Mutations in a nanobody designed against a Pseudonocardia FHA domain-containing protein

Target sequence: MQQRPSAEHTLFVQTLAGSATFGPKEGREVLFGRNRPLVHLTLGEDDPQVSREHGRLRFTGGRWWLSNSGRTGIRFPAGTELRPGGEPVPVPPGYTLVTVLGSPGREHALEVRVSGPDRVRPLPRHDDSTRVPRPWPLDGDERLAALALARRYLQNDPRPAPQSWRQVSDEMQQADPGGGWTHRRAEHTVRAIRERLSAAGVAGLLASEIEPPVGNRLNENLVAELIRTNTVTEPDLDELDREPG

Starting nanobody (VHH) sequence: DVQLVESGGGLVQPGGSLRLSCAASGRRFSSLLFGWFRQAPGKAREFVVAIGRHTRFYDAVSLEGRFTISRDNAKNTVYLQINSLRPEDTAVYYCASQKLFFRGLVLLPELYDYWGQGTLVTVSS

The two are predicted to dock like this:
């Protein structure tokens, strides 16, 4: 079996507006800010305190460096803040949550991951972080089921509830006509998500954890967790509603 | 338990085109995310492109439009179309797959569970 080394120093960045990857090239700059045409990564489009070109990630000297050219601070984990015009700071290998400060009470997340020289298993485990929850990984069938189950929540239905197994399976079948989706198979797919997340420490996903009557509570708890962690979001409904290609 | 077999590599002239194929077996094809990586001699393996069910992900540099990924779920096959080949594109190209994945996290090789043996693309100088 051939060895699979990671591409060292590769930059992955994600905001609520989208994500992008960049290989290391001396002098490469990745811009972020409010003004979509001027930057590679847009954040805070509706927040005038986020600068049009708020900051950048620059690869030089074997490292990615974050600089702040905006009008507000950029916060790192553990309360470290890069003030406007401050010295650029290195982005360490691994996952770093960067927060662009905006208008009072508003903060805008920029998720950054840099591949490291060590061949450490990438481990986006959900440690119980009190600052920013981390998404759960799902397979492609599980993503369709989760999106269908959560649709009414994602579309801001005034009385949201998990969709029925008939609705879930119908939507999965529409998105994946070759999948042979029945309500039983959809239910099994969702149960697999609940069992895996329960084993990883998420409470309330097993019937034994719910005071009777169980009702829709397991699915409500699952949907709440998937939304809380941004595992599924409204734009992701495109994966469900787009014609199969 | 997923097997990936690449094919379609070979010798091409600069400016030429090549289509690589990756046949997948062993698990439900449509539930997987696929990516292509390449490794030039003496260099680290680098991300080229990935595809989920409907979403394609690209390295911003490689988005010059030269690398296009597609998948055919009926044939359990992923394709990499490479156009306007340059000598710098000479590398072994690997097909890879993630079983469980996050939206948008596609570039780190350590997130990929299954790998093919690779197919060599040589662009004559």
């Amino acid at each position: 079996m051939q060895q699979r080394p990671s591409a060292e120093h590769t930059l992955f960045v994600q905001t609520l507006a989208g994500s992008a990857t960049f290989g290391p090239k001396e002098g490469r700059e990745v811009l972020f800010g409010r003004n979509r045409p001027l930057v590679h990564l847009t954040l805070g489009e509706d927040d005038p305190q986020v600068s049009r070109e708020h900051g950048r990630l620059r690869f030089t000297g074997g490292r990615w460096w974050l600089s702040n050219s905006g009008r507000t601070g950029i916060r790192f984990p553990a309360g470290t803040e890069l003030r406007p015009g401050g010295e650029p700071v290195p982005v360490p290998p691994g996952y770093t949550l960067v927060t662009v400060l905006g208008s009072p009470g508003r903060e805008h997340a920029l998720e950054v991951r840099v591949s490291g020289p060590d061949r450490v298993r990438p481990l986006p485990r959900h440690d119980d972080s009190t600052r920013v929850p981390r998404p759960w990984p799902l397979d492609g069938d599980e993503r369709l089921a989760a999106l269908a189950l959560a649709r009414r929540y994602l579309q801001n239905d005034p009385r949201p509830a998990p969709q029925s197994w008939r609705q879930v399976s119908d939507e999965m079948q529409q998105a994946d006509p070759g999948g042979g989706w029945t309500h039983r198979r959809a239910e099994h797919t969702v149960r697999a998500i609940r069992e895996r997340l329960s084993a990883a420490g998420v409470a309330g996903l097993l019937a034994s954890e719910i005071e009777p009557p169980v009702g829709n509570r397991l699915n409500e708890n699952l949907v709440a967790e998937l939304i809380r962690t941004n595992t599924v979001t409204e734009p992701d409904l495109d994966e469900l509603d787009r014609e199969p290609g | 338990d997923v097997q990936l077999v690449e094919s379609g590599g070979g010798l091409v002239q600069p400016g030429g085109s090549l289509r690589l194929s990756c046949a997948a077996s062993g698990r439900r094809f449509s539930s997987l995310l696929f990516g292509w990586f390449r490794q030039a001699p003496g260099k680290a393996r680098e991300f080229v492109v990935a595809i989920g069910r409907h979403t394609r992900f690209y390295d911003a540099v490689s988005l010059e439009g030269r690398f296009t990924i597609s998948r055919d779920n009926a044939k359990n096959t992923v394709y990499l179309q490479i156009n306007s080949l340059r000598p710098e594109d000479t590398a072994v190209y690997y097909c890879a797959s993630q079983k469980l994945f996050f939206r948008g996290l596609v570039l780190l090789p350590e997130l990929y569970d299954y790998w093919g043996q690779g197919t060599l693309v040589t662009v004559s100088s």

The modelled site centred on target residues Pro135 to Leu144, where a loop runs into a helix. Binder Leu100, Phe101 and Phe102, in CDR3, lay along this stretch, while binder Arg28 (CDR1) and Arg53 (CDR2) each formed salt bridges with target Asp141 and Asp176. Binder His54 and Arg103 reached another acidic patch, at target Glu239 and Asp236, respectively.

All structures and binding changes came from a structure prediction model and its assessment of each interface; none was measured. Numbering is sequential along each chain and follows no antibody scheme. Every mutation was made in the binder, on the best design so far.

Round 1. p.Arg53Tyr in CDR2 was combined with p.Phe101Ser, p.Leu105Thr and p.Val106Thr in CDR3. Besides its salt bridges, Arg53 had touched target Leu144 and hydrogen-bonded to the Gly140 backbone. Phe101 had rested against target Asp139, Gly140 and Arg143, while Leu105 and Val106 had no consistent partners. With these mutations, predicted affinity fell sharply. The binder could not be placed reliably. Loss of the arginine's charge or the aromatic ring was a plausible cause, but the effects were not separated.

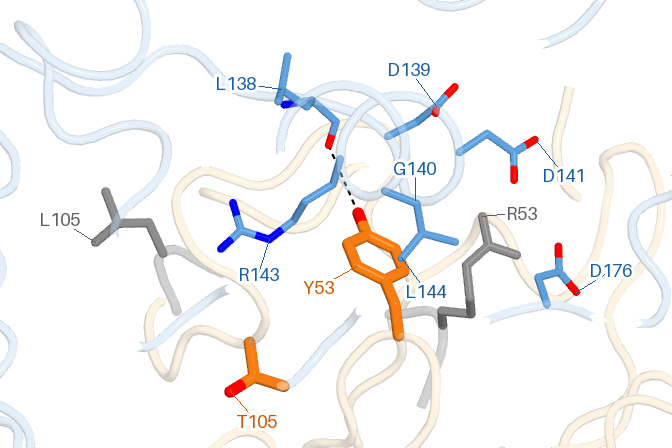
p.Arg53Tyr and p.Leu105Thr, with old side chains in gray, new ones in orange, and target residues, including Gly140, Asp141 and Asp176, in blue. In every panel, a dashed line is a polar contact in that particular model; a bond that most other predictions lack is treated as absent in the text.

Round 2. p.Ser30His changed a CDR1 residue that had only grazed target Asp141 and Asp176. The prediction was for essentially no difference in binding. The binder settled a little differently, and His30 still only grazed those aspartates, suggesting that the larger side chain found nothing more to engage.

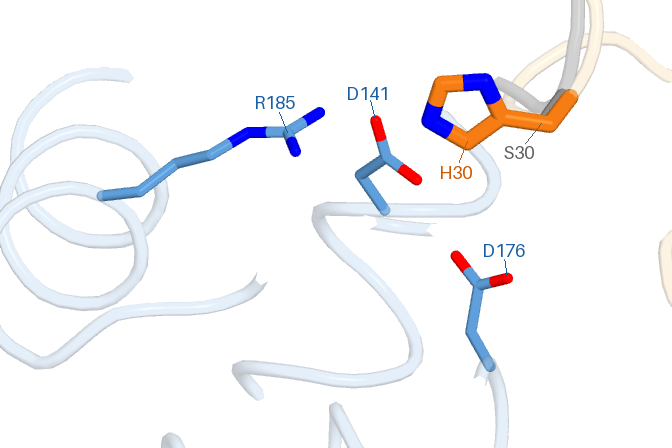
p.Ser30His near target Asp141, Asp176 and Arg185, with the old binder laid onto the new pose.

Round 3. p.Asp59Trp in CDR2 accompanied p.Leu100Pro, p.Phe102Pro and p.Gly104Tyr in CDR3. Leu100 had contacted target Pro137, Leu138, Asp139 and Arg196, and Phe102 had covered target Pro135 to Pro137. Asp59 had brushed target Thr21, and Gly104 had no regular partner. Once mutated, the binder was expected to grip far more loosely than the best design so far. No dependable arrangement emerged. Proline restricts the backbone, so placing it on both sides of binder Phe101 may have distorted the loop, although the other mutations could have contributed.

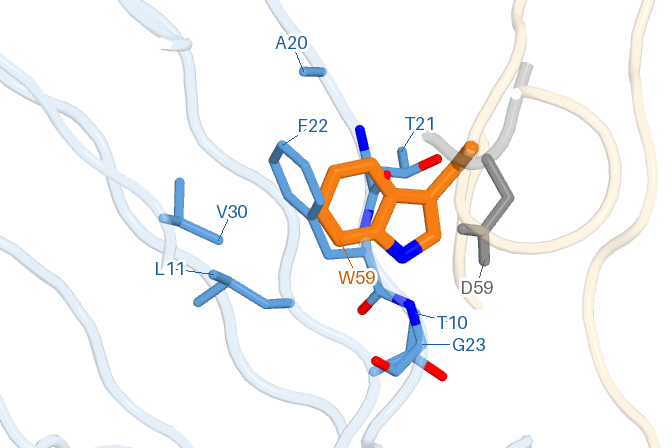
p.Asp59Trp near target Ala20, Thr21 and Phe22, with the variant laid onto the earlier design's pose.

Round 4. p.Tyr58Gly in CDR2 was joined by p.Leu100Phe, p.Phe101Trp and p.Leu108Arg in CDR3. Tyr58 had made no lasting contact, Leu100 and Phe101 had lined the target loop, and Leu108 had leaned on target Arg113. This variant was predicted to be a much weaker binder. Its position on the target was uncertain. Crowding by tryptophan or repulsion between binder Arg108 and target Arg113 might have been responsible, but neither was tested alone.

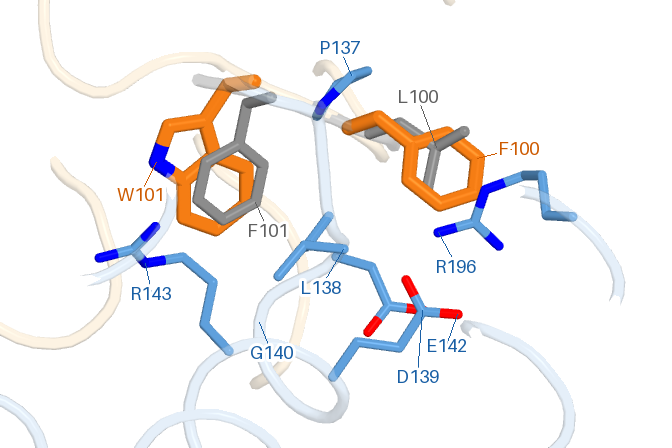
p.Phe101Trp and p.Leu100Phe near target Pro137, Asp139, Arg143 and Arg196, overlaid on the earlier design's pose.

Round 5. p.Leu100Ile put an isomer in place of the CDR3 leucine that lay against target Pro137 to Asp139 and Arg196. The variant's modelled grip was far looser than before. No reliable complex was obtained. Because size and hydrophobicity were preserved, shape was the likely cause: isoleucine branches next to the backbone, where it may have hindered close approach to the target loop.

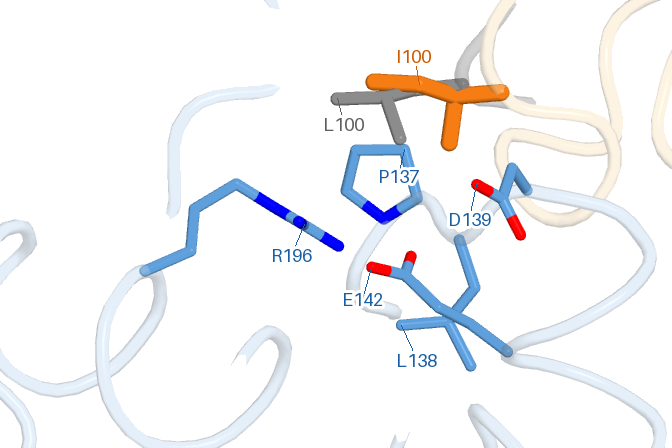
p.Leu100Ile near target Pro137, Leu138, Asp139 and Arg196, overlaid on the earlier design's pose.

Round 6. p.Leu105Tyr replaced a CDR3 residue that had no persistent contact with the target. When it was introduced, the predicted complex was about as tight as before. The binder moved, and Tyr105 lightly touched target Gln14, apparently too marginal a contact to matter.

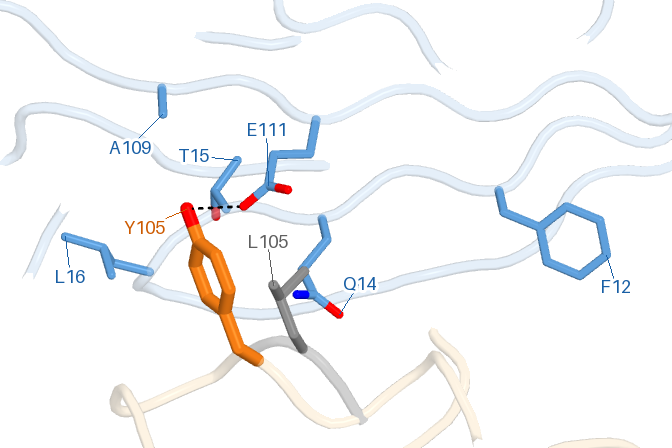
p.Leu105Tyr with target Phe12, Gln14, Leu16 and Glu111.

Round 7. p.Arg28Lys in CDR1 was combined with p.Leu100Phe, p.Arg103Asp and p.Gly104Asn in CDR3. Arg28 had paired with target Asp141 and Asp176, and Arg103 with target Asp236. Leu100 had lain against the target loop, and Gly104 had been unengaged. With these mutations, computed affinity dropped steeply. New contacts could not be assigned. Reversing the charge opposite target Asp236 was a plausible liability, though its share of the loss was unknown.

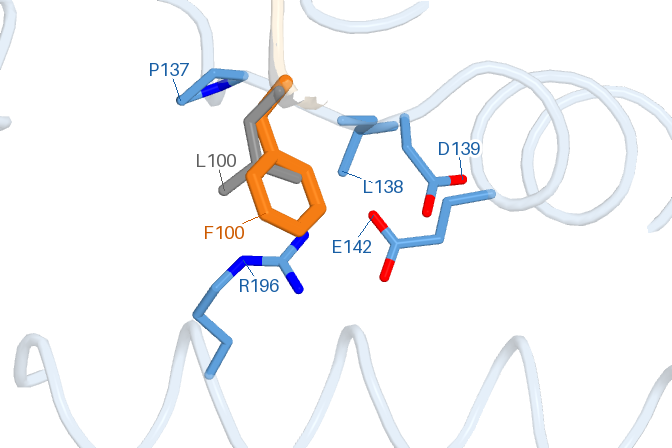
p.Leu100Phe near target Pro137, Asp139 and Arg196, overlaid on the earlier design's pose.

Round 8. p.Asp113Leu removed a charge near the end of CDR3, at a residue with no stable target contact. The prediction was for much worse binding. The binder had no well-defined placement, and direct contacts did not explain the loss. The aspartate may have helped maintain the shape of CDR3.

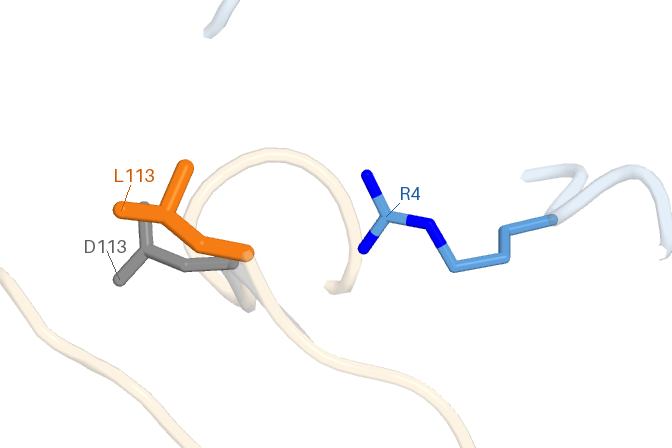
p.Asp113Leu with target Arg4, overlaid on the earlier design's pose.

Round 9. p.Leu107His altered a CDR3 residue that had rested on target Phe12. Once it was made, the binder was expected to grip more loosely than the best design so far. The binder changed position, and His107 found no consistent partner. The more polar ring was probably a poor substitute for leucine against a hydrophobic surface.

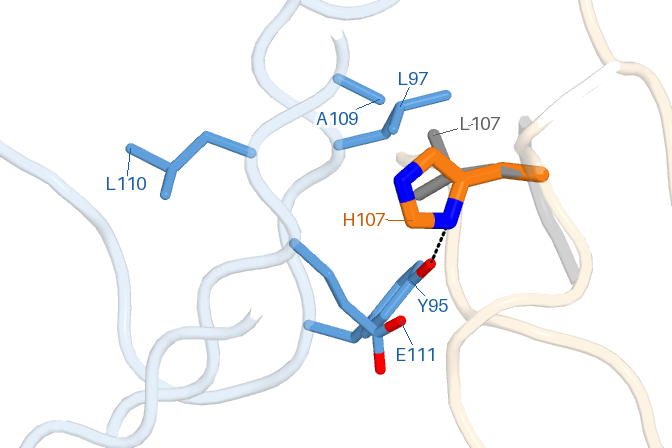
p.Leu107His near target Tyr95, Leu97 and Glu111, with the old binder laid onto the new pose.

Round 10. p.Lys99His changed a CDR3 residue in glancing contact with target Leu138 and Asp139. The variant was modelled as a much weaker binder. It could not be positioned with confidence. Such light contacts hardly explained the loss, but lysine may have complemented the acidic surroundings or supported the loop in a way that the shorter, mostly neutral histidine could not.

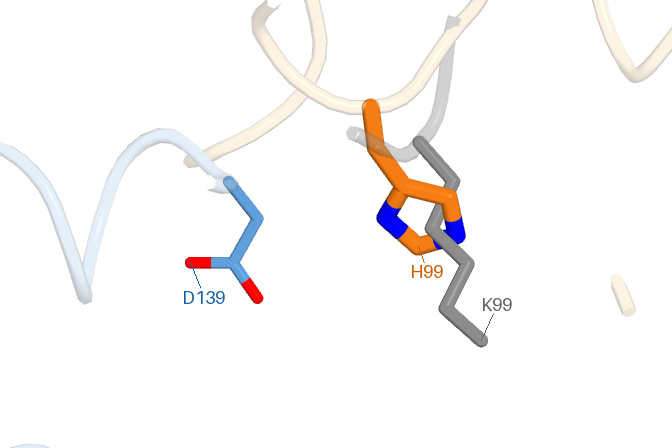
p.Lys99His near target Asp139, overlaid on the earlier design's pose.

Round 11. p.Phe101Gly removed the CDR3 ring that had covered target Asp139, Gly140 and Arg143, at a residue whose backbone hydrogen-bonded to that of target Leu138. The variant's predicted grip was far looser than before. No trustworthy binding mode remained. Glycine could in principle keep the hydrogen bond, so lost packing and added flexibility were the likelier causes. The starting nanobody remained the best design so far.

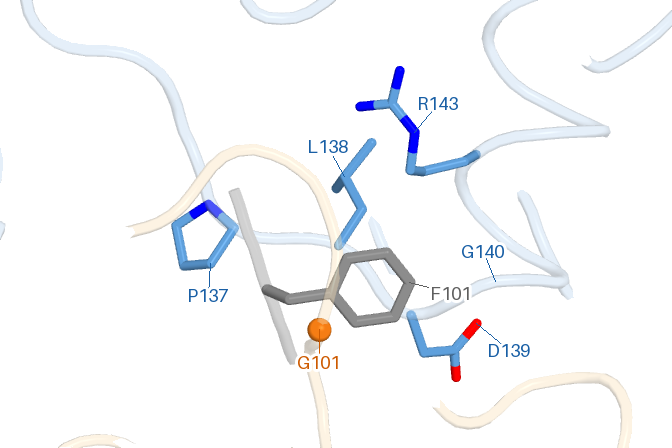
p.Phe101Gly near target Leu138, Asp139, Gly140 and Arg143, overlaid on the earlier design's pose.

Round 12. p.Phe57Tyr added a hydroxyl to a CDR2 residue that had no sustained target contact. When it was introduced, the predicted complex was tighter. Tyr57 made no sustained contact either, so its contacts did not explain the gain, which may have been indirect. The mutation was carried forward.

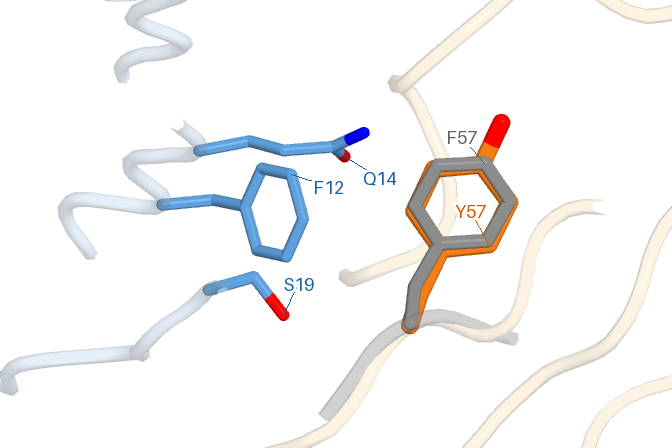
p.Phe57Tyr with target Phe12, Gln14 and Ser19.

Round 13. p.Gly104Leu added a side chain at a CDR3 position that had no regular partner. With this mutation, predicted affinity held at about the level of the Tyr57 design. Leu104 lay against target Gln14, but a hydrophobic group probably gained little from that polar neighbour. The mutation was not retained.

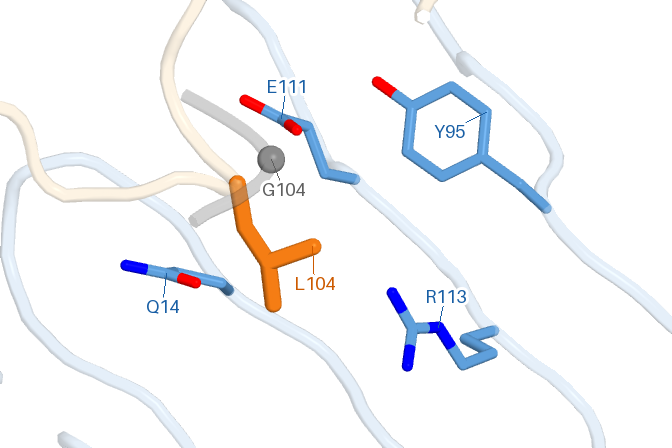
p.Gly104Leu near target Gln14, Tyr95 and Glu111, with the old binder laid onto the new pose.

Round 14. p.Arg28Phe, p.Arg53Lys, p.Phe101Leu and p.Leu107Phe spanned all three CDRs. Both arginines had paired with target Asp141 and Asp176, and Phe101 had lain where the target loop meets the helix. Leu107 had no consistent contact in this design. The prediction was for far worse binding. No reliable geometry was found. Phenylalanine cannot form salt bridges and lysine offers fewer hydrogen bonds than arginine, so a weakened hold on the aspartates was one possible cause among several.

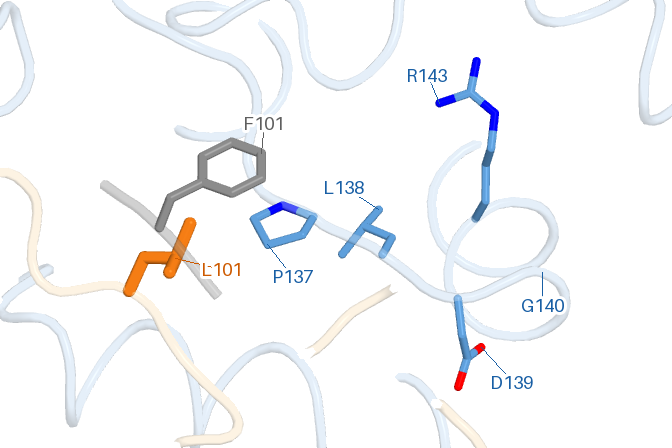
p.Phe101Leu with target Leu138, Asp139, Gly140 and Arg143.

Round 15. p.Thr55Arg and p.Tyr58Gly in CDR2 were combined with p.Leu100Tyr and p.Phe102Asn in CDR3. Thr55 and Tyr58 had lacked stable partners. Leu100 had contacted target Pro137 to Asp139 and Arg196, and Phe102 had covered target Pro135 to Pro137. Once mutated, the binder was expected to grip more tightly than the best design so far. In an adjusted pose, Arg55 formed a salt bridge with target Asp238, and Tyr100 kept the leucine's contacts while hydrogen-bonding to target Arg196. Asn102 still touched both target prolines but not Trp136, Gly58 skimmed target Leu16, and binder Leu108 gained contact with target Tyr95. The new polar interactions plausibly helped, although no mutation could be credited individually. All four were carried forward.

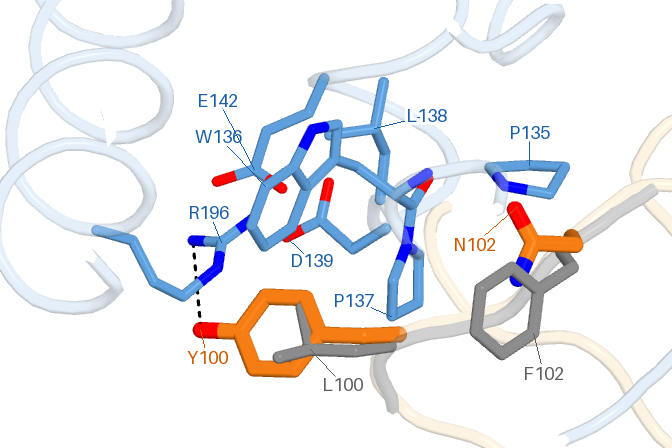
p.Leu100Tyr and p.Phe102Asn near target Pro135, Trp136, Pro137 and Arg196, with the old binder laid onto the new pose.

Round 16. p.Asn102Lys replaced the newly introduced CDR3 asparagine, which had sat against target Pro135 and Pro137. The variant was predicted to be a far weaker binder than the round 15 design. Its placement was unresolved. Since both phenylalanine and asparagine had been accommodated, lysine's charge or long, flexible chain probably suited this proline-rich surface poorly.

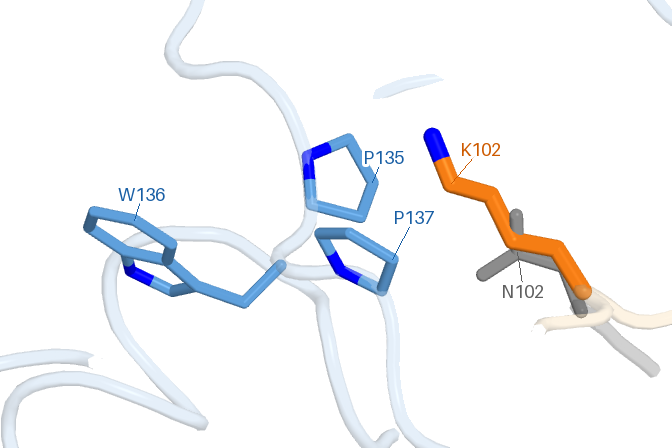
p.Asn102Lys with target Pro135, Trp136 and Pro137.

Round 17. p.Arg53Leu in CDR2 accompanied p.Val106Lys, p.Leu107Tyr and p.Leu111Tyr in CDR3. Arg53 had retained its bonds to target Gly140, Asp141 and Asp176. The Val106 and Leu107 backbones had hydrogen-bonded to target Glu111, Leu107 had also engaged target Gln14, and Leu111 had rested on target Tyr95. The variant's computed grip was much looser than before. No dependable complex emerged. Leucine could not replace the arginine's salt bridges, and the CDR3 mutations may also have disturbed contacts with the target's strands.

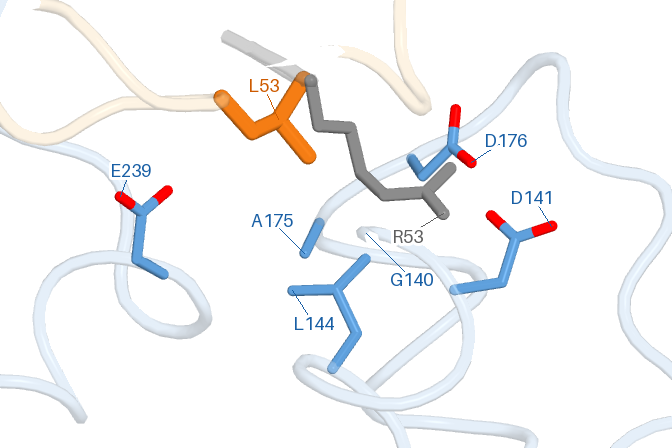
p.Arg53Leu with target Gly140, Asp141, Leu144 and Asp176.

The best design overall came from round 15 and carried p.Thr55Arg, p.Phe57Tyr, p.Tyr58Gly, p.Leu100Tyr and p.Phe102Asn. It was predicted to bind better than the starting nanobody, and its interface was modelled with moderate confidence.

Final nanobody sequence: DVQLVESGGGLVQPGGSLRLSCAASGRRFSSLLFGWFRQAPGKAREFVVAIGRHRRYGDAVSLEGRFTISRDNAKNTVYLQINSLRPEDTAVYYCASQKYFNRGLVLLPELYDYWGQGTLVTVSS

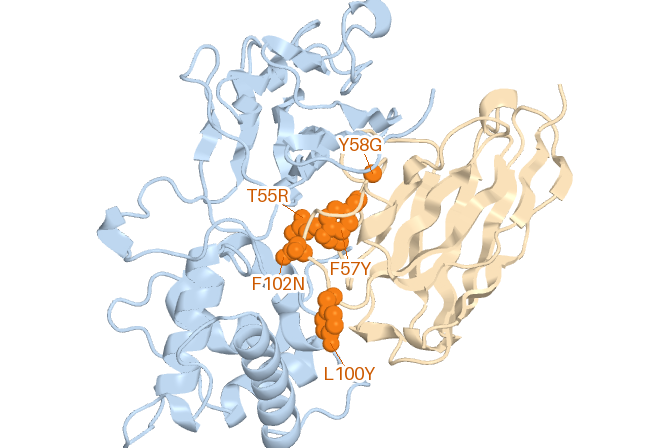
The whole final complex, with the target in pale blue, the binder in pale orange and side chains that differ from the start as orange spheres.

Against this target, the predictions favored a binder that met the acidic patches with arginines: Arg28 and Arg53 at target Asp141 and Asp176, Arg103 at target Asp236, and Arg55 at target Asp238. None of these positions was mutated alone, so their importance was inferred from contacts and combined mutations.

Along the target loop, the favored design had phenylalanine at binder position 101, with its backbone bonded to target Leu138. Position 100 accommodated leucine or tyrosine, the latter hydrogen-bonding to target Arg196, and position 102 accommodated uncharged phenylalanine or asparagine. Binder residues 105 to 108 and 111 supplied aliphatic packing and backbone hydrogen bonds around target Gln14, Tyr95 and Glu111, and binder Glu110 paired with target Arg113. Tyrosine was preferred to phenylalanine at binder position 57, whereas the larger side chains tried singly at 30, 104 and 105 brought no predicted gain.

The predictions argued against isoleucine at binder position 100, glycine at 101, lysine at 102 and, less strongly, histidine at 107. They also favored keeping binder Lys99 and Asp113, whose replacement was costly even though they made little or no direct contact with the target.